# Mutating a minibinder against a nuclear transport factor 2 family protein

Target, a nuclear transport factor 2 family protein from Betaproteobacteria: MSTIEAAVDDLLNNRQLTAAEALDRHFGPTFRQRTNGSWDDRAAVLARAIQLRDVVEHATITVLDELAVGDRYAERHLIDLRHRDGTRTVQEVYLFAERDADGRFTRIEETAVVWRD

Starting minibinder, 74 residues: MTAVERLRELLAEIEEARDAGAPEYEGQLLLIFARHTFRTHMKKYGGDPESPEVKEVRRLFEEFERIYEENFLN

Modelled complex:
């Protein structure tokens, strides 16, 4: 069963996988993601992951809250991105997700807030 | 894709995000990509500041930064 933390680790940190291989491991063939009211299909999500791999040196997820009811999952986390240019961004993310029978994500709907210490 | 073409694309994206009232984190993500494009180009070609391409890349990135600072930074 995929977790958000494991998916982000494979998508952004695990250079032994291509972005496509990382996506296939954690996301089903019909996966869609909604961010700030706009949907991205699986191909758009893959393209964004490839772009992020170019600029992110390391991503760290810290899970702050999570809930599961039936096949629905919700998580609140911090994502800490250390960029190759030496800068750092941290976002607090709220998401709802759903998984298929194989434990891969079929849907994520999220919003985020820029987090500052 | 050239750095000029990429920065024009990102500039259009942040203008659209601004006009839609998008939250800061969307602008921040676009800034990450724009800064990377800018710094990569300037590392390789910035030694010739009078190059038309270097001038245009700098102009586009400065405009991008202005839009970000005015509309997304809280």
């Amino acid at each position: 069963m995929s977790t958000i933390e494991a998916a982000v680790d494979d998508l952004l940190n695990n250079r032994q996988l291509t972005a496509a291989e990382a996506l296939d491991r954690h996301f089903g063939p019909t996966f869609r993601q909604r961010t700030n009211g706009s949907w991205d299909d699986r191909a758009a999500v893959l393209a964004r992951a490839i772009q992020l791999r170019d600029v992110v040196e390391h991503a760290t997820i810290t899970v702050l809250d999570e809930l599961a009811v039936g096949d629905r999952y919700a998580e609140r986390h911090l994502i800490d991105l250390r960029h190759r240019d030496g800068t750092r961004t941290v976002q607090e993310v709220y998401l709802f997700a759903e998984r298929d029978a194989d434990g891969r994500f079929t849907r994520i709907e999220e919003t985020a807030v820029v987090w500052r210490d | 894709m050239t750095a000029v073409e990429r920065l024009r694309e990102l500039l259009a994206e942040i203008e659209e995000a601004r006009d839609a009232g998008a939250p800061e984190y969307e602008g921040q993500l676009l800034l990450i990509f724009a800064r990377h494009t800018f710094r990569t180009h300037m590392k390789k070609y910035g030694g010739d500041p009078e190059s038309p391409e270097v001038k245009e890349v700098r102009r586009l990135f400065e405009e991008f930064e202005r839009i970000y600072e005015e509309n997304f930074l809280n």

The site spans a target helix bearing R48, Q51, L52 and V55, neighboring strands that include H83, T89, Q91 and V114, and loops carrying N36 and D85. The binder meets it mainly through helix 2. All structures and binding effects described here come from computation rather than experiment. Each mutant is made from, and compared with, the current lead, initially the starting design.

## E24M, E26Q and F33H

Q: What happens when two glutamates and a phenylalanine in helix 2 are replaced?

A: E24M, E26Q and F33H give a poorer predicted binder, with no reliable placement on the target. In the starting binder, E24 forms a salt bridge with target R116, E26 hydrogen-bonds to target N36, and F33 rests against target R48, Q51, L52 and V55. Methionine cannot form that bridge and histidine is more polar than phenylalanine, but the individual effects are unresolved. The starting design stays.

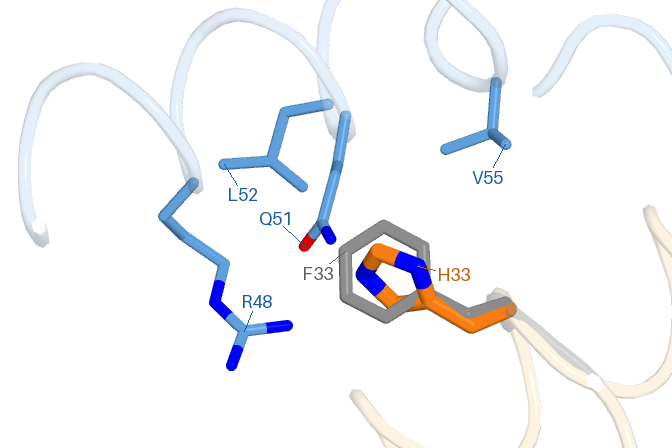
F33H overlaid on the starting pose, with the old side chain gray, the new one orange, and target R48, Q51, L52 and V55 blue. Each close-up shows one of several predicted models, with close polar atoms joined by dashes; some don't hold up in repeat predictions, and the text doesn't count them.

## P23D, E24K and Q28T

Q: How does changing the start of helix 2 and the preceding loop affect binding?

A: With P23D, E24K and Q28T, predicted affinity rises sharply. Binder D23 hydrogen-bonds to target N36, which proline only touched. The charge reversal at binder position 24 trades a salt bridge with target R116 for one with D117. The shorter binder T28 keeps contact with target V114 but gives up T89 and Q91.

Elsewhere, binder Y25 gains contact with target Q91, and binder R35 reaches target T87 and the D117 backbone. Binder E26 loses its hydrogen bond to target N36, and binder R39 its salt bridge with target D85. The new polar pairings may outweigh these losses, though no single mutation can be credited. This mutant becomes the current lead.

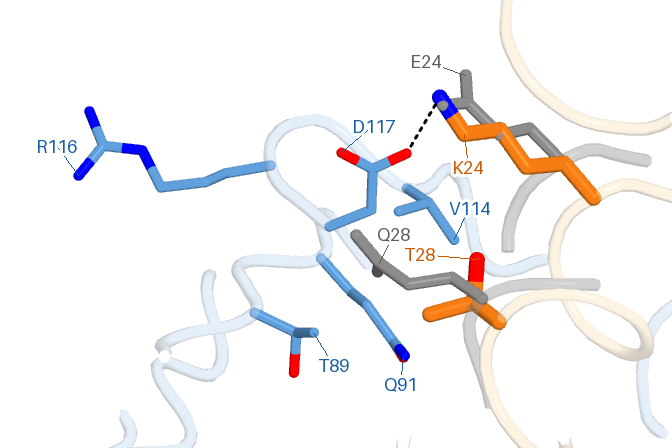
Q28T and E24K with target T89, Q91, V114, R116 and D117.

## R6H, L29K and F33I

Q: What follows from altering three residues facing the target helix?

A: R6H, L29K and F33I bring a large predicted loss and are discarded. No dependable bound arrangement emerges. In the current lead, R6 only grazes target Q51, L29 brushes target R48 and L52, and F33 lies against target Q51, L52 and V55. Lysine may be repelled by R48, and isoleucine may not cover the ring's footprint.

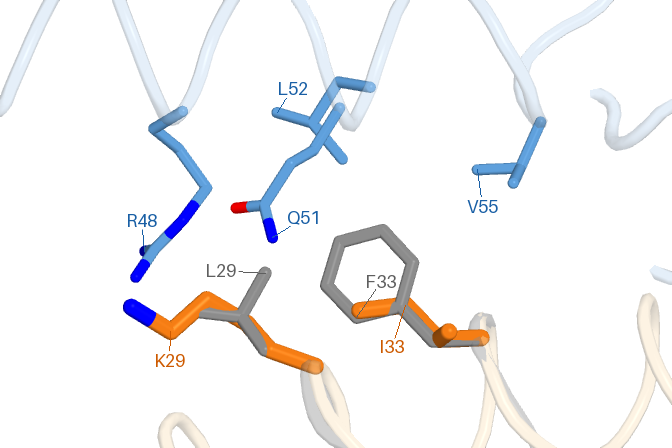
F33I and L29K overlaid on the lead's pose beside target R48, Q51, L52 and V55.

## H41Y

Q: Does a tyrosine farther along helix 2 matter?

A: H41Y leaves predicted affinity about the same. Neither ring makes lasting contact with the target, which probably explains the indifference. The current lead keeps H41.

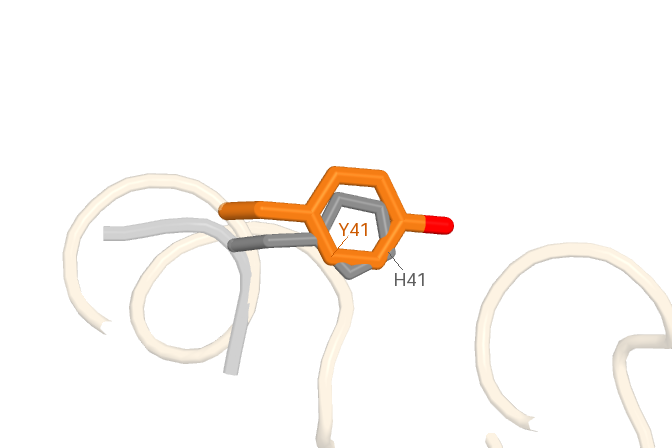
H41Y, with no target residue near enough to show.

## D23S, L29Y and R35K

Q: How do a loop serine and a tyrosine and lysine in helix 2 fare together?

A: D23S, L29Y and R35K are predicted to destabilize the complex greatly, leaving its geometry uncertain. Serine may not reproduce binder D23's hydrogen bond to target N36, and tyrosine adds bulk near target R48 and L52. Binder R35 touches target T87 and bonds to the D117 backbone, a role lysine may fill poorly with fewer hydrogen-bond donors. Any could contribute, and none is kept.

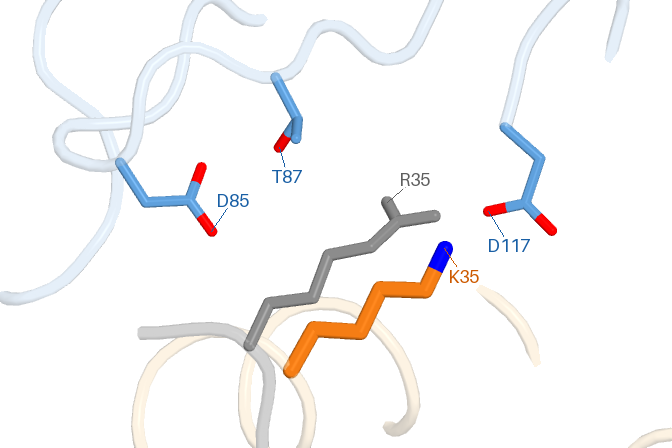
R35K with target D85, T87 and D117.

## F33H

Q: What does histidine at binder position 33 do by itself?

A: F33H makes a far poorer predicted binder, with no trustworthy docking, so F33 stays. Its phenyl ring lies on target Q51, L52 and V55. Histidine is also aromatic, but smaller and more polar, and probably a poor match for the nonpolar leucine and valine. This isolated mutation suggests that F33H also contributes to the first mutant's loss.

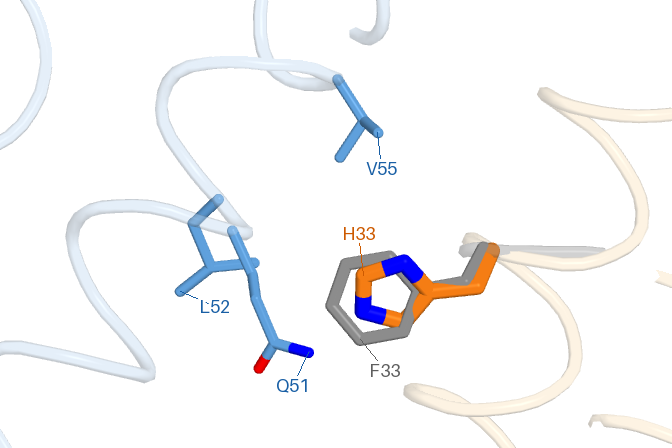
F33H overlaid on the lead's pose beside target Q51, L52 and V55.

## R35N, R39K and Y68H

Q: What is the effect of replacing two helix 2 arginines and a helix 3 tyrosine?

A: Predicted affinity falls steeply with R35N, R39K and Y68H, and the binder's position becomes unclear. All three original residues make hydrogen bonds: R35 to the backbone of target D117, R39 to the backbone of target D85, and Y68 to target D117. The shorter replacements may fail to reach these partners. The current lead stands.

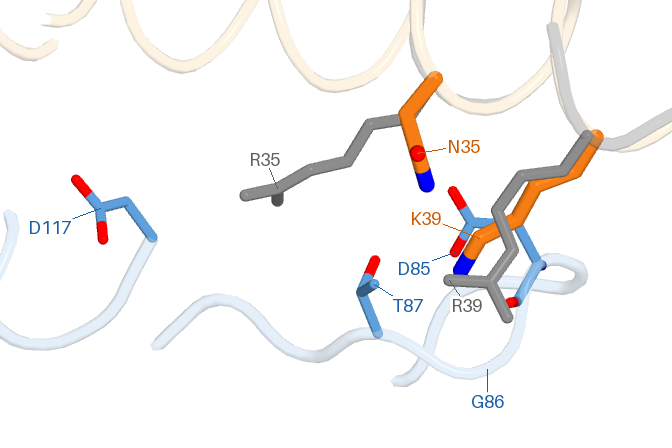
R35N and R39K overlaid on the lead's pose beside target D85, G86, T87 and D117.

## D23P, R35K and Y68R

Q: What if the loop proline returns, alongside lysine at 35 and arginine at 68?

A: D23P, R35K and Y68R are predicted to diminish binding severely, and the set is dropped. Proline has no polar group to replace binder D23's bond to target N36, while the other mutations both alter partners of target D117. Without a credible bound structure, the contacts cannot say which matters most.

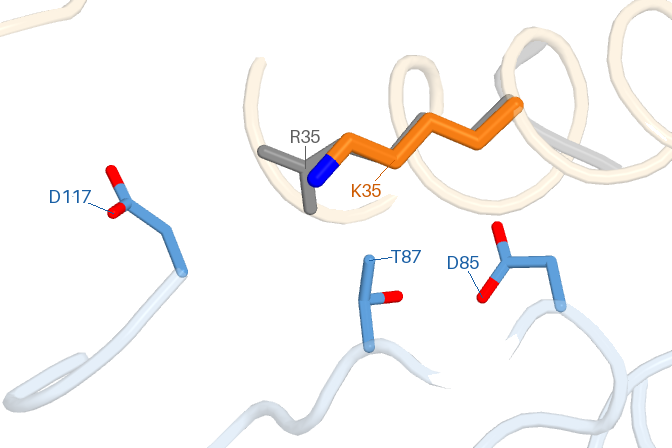
R35K overlaid on the lead's pose beside target D85, T87 and D117.

## Y68R

Q: How does the helix 3 arginine behave alone?

A: Y68R yields a large predicted gain and joins the current lead. Where tyrosine touches and hydrogen-bonds to target D117, arginine forms a salt bridge, and binder R39 also picks up contact with target T87. A positive charge plausibly suits the acidic D117 better than a neutral hydroxyl does. The previous loss therefore seems to involve D23P, R35K or both: a useful mutation can be masked by its companions.

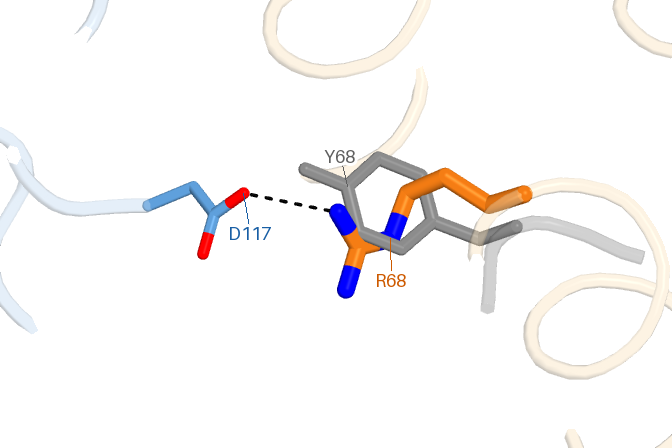
Y68R with target D117.

## M1E, L29Y and H41Y

Q: What comes of mutating the binder's first residue and adding two tyrosines to helix 2?

A: M1E, L29Y and H41Y produce a much poorer predicted binder that lacks a well-defined placement and is set aside. Binder M1 and H41 have no persistent target contacts, whereas L29 skims target R48 and L52. Crowding by L29Y is a reasonable suspicion, since an earlier losing mutant shares it, but it has not been isolated.

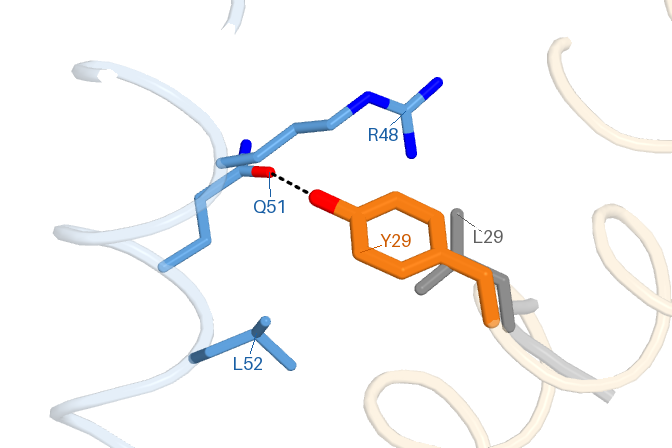
L29Y with target R48, Q51 and L52.

## D23P, F33L and R35Q

Q: How does the interface respond to proline, leucine and glutamine at these positions?

A: D23P, F33L and R35Q are predicted to destabilize the complex strongly, and no convincing binding mode remains. In the current lead, R35 now forms a salt bridge with target D85 and a hydrogen bond to T87, and neutral glutamine cannot supply that charge. The mutant also removes the aspartate that bonds to target N36 and the ring on the target helix, so the cause may be shared. None is carried forward.

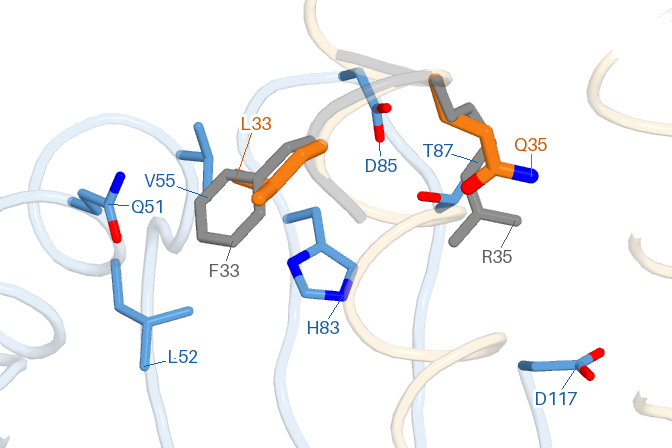
F33L and R35Q overlaid on the lead's pose near target Q51, L52, V55, D85 and T87.

## I32T, H36M and R39G

Q: What results from changing successive turns along one face of helix 2?

A: I32T, H36M and R39G cause a large predicted loss, with the binder's location unresolved. In the current lead, I32 sits against target H83 and T89, H36 touches target V55, and R39 contacts target T87 while bonding to the D85 backbone. Threonine offers less nonpolar surface, and glycine removes a side chain and tends to loosen helices. These effects cannot be separated from the methionine's, and the lead is unchanged.

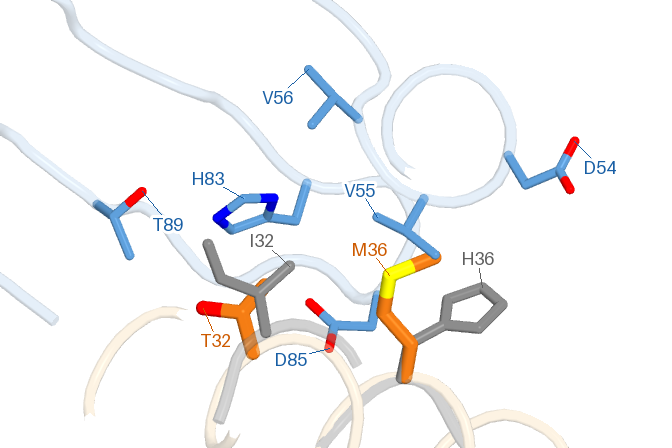
H36M and I32T overlaid on the lead's pose near target D54, V55, H83, D85 and T89.

## H41Y in the presence of R68

Q: What does this tyrosine do now that the binder carries R68?

A: H41Y again makes no appreciable difference to predicted binding and is not adopted. With either side chain, binder position 41 still has no consistent partner on the target.

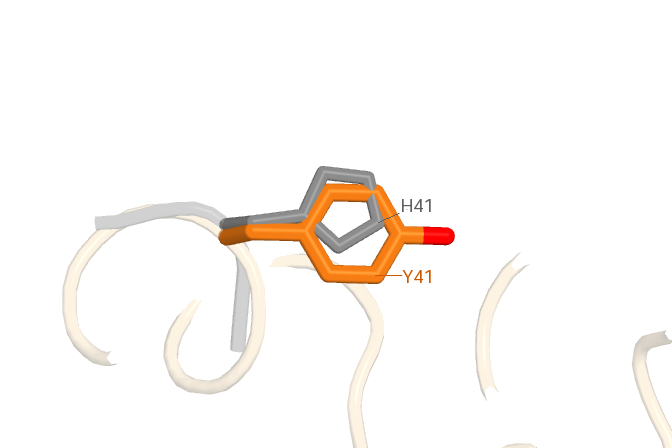
H41Y, with no target residue within drawing range.

## F33L

Q: How does leucine alone compare with phenylalanine at binder position 33?

A: With F33L, predicted affinity falls a long way. Leucine still touches target Q51 and V55, but the contact with L52 disappears. Being hydrophobic is apparently not enough, and the broad phenyl ring seems necessary to span this patch. The current lead retains F33.

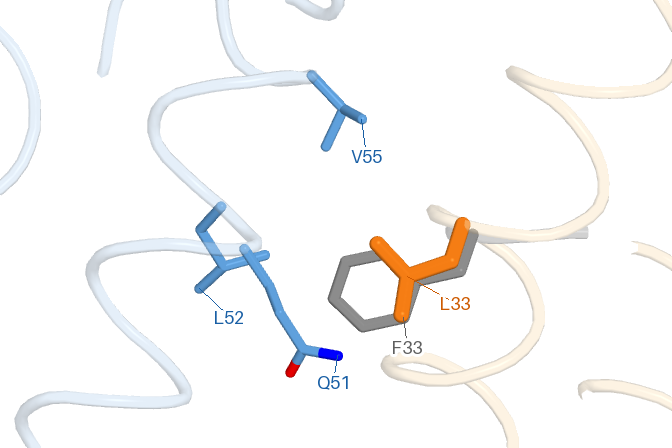
F33L with target Q51, L52 and V55.

## E15R

Q: What does a charge reversal in helix 1 do?

A: E15R is predicted to bind about as well as the current lead, which stays in place. Neither side chain steadily engages the target, so the added positive charge probably has no partner to exploit.

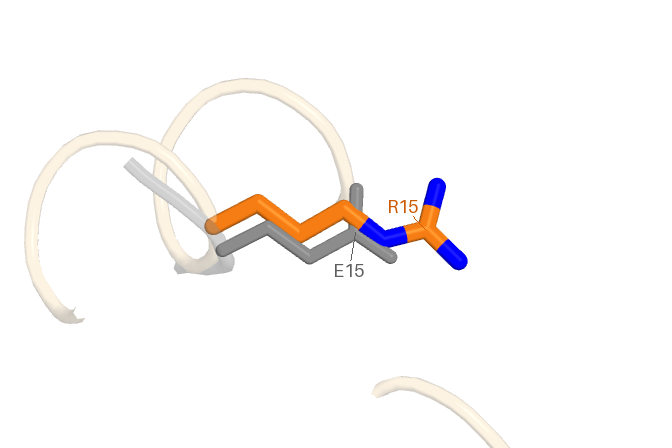
E15R, with no target residue close enough to appear.

## I32F

Q: What happens with an aromatic ring at binder position 32?

A: I32F is predicted to diminish binding greatly and is rejected. The mutant cannot be placed on the target with any certainty. Isoleucine fits against target strand residues H83 and T89, where a larger, rigid ring may crowd the surface and displace helix 2.

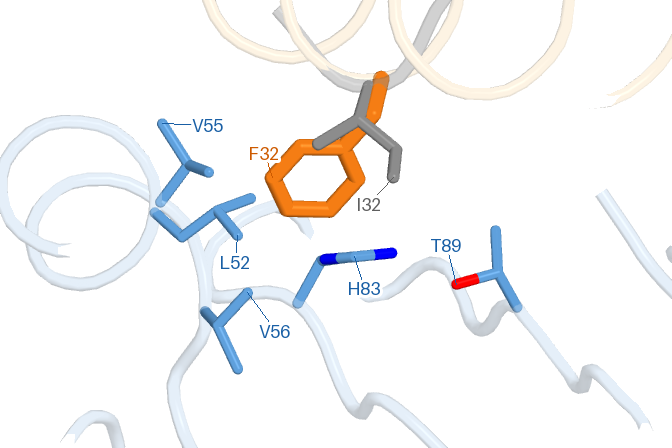
I32F overlaid on the lead's pose beside target L52, V55, V56, H83 and T89.

## The final design and what the target wants

The best design carries P23D, E24K, Q28T and Y68R, and is a far better predicted binder than the start: MTAVERLRELLAEIEEARDAGADKYEGTLLLIFARHTFRTHMKKYGGDPESPEVKEVRRLFEEFERIREENFLN

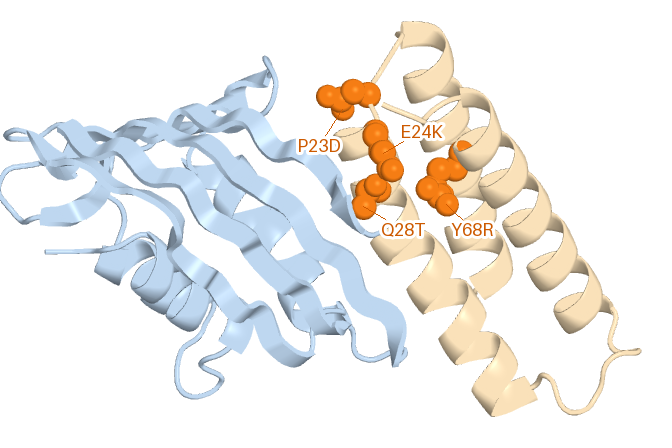
The final complex, with the target pale blue, the binder pale orange and the side chains that differ from the start as orange spheres.

The predictions favor a closely fitted nonpolar center on helix 2. Binder position 33 does best with phenylalanine across target Q51, L52 and V55, and position 32 with isoleucine against target H83 and T89. Binder Y25, T28 and H36 extend the packing, though their individual contributions are untested.

Around this center, the predictions favor positive side chains facing the target's aspartates: binder K24 and R68 at target D117, and binder R35 and R39 at target D85 and neighboring T87. Binder D23 adds a hydrogen bond to target N36. Of these polar choices, only R68 is supported by a single mutation.

The predictions argue against histidine or leucine at binder position 33 and phenylalanine at 32. More tentatively, because the evidence comes from combined mutations, they discourage replacing binder D23, R35 or R39, or putting lysine or tyrosine at 29. The mutations tried at positions 15 and 41, which lack target partners, offer no predicted benefit.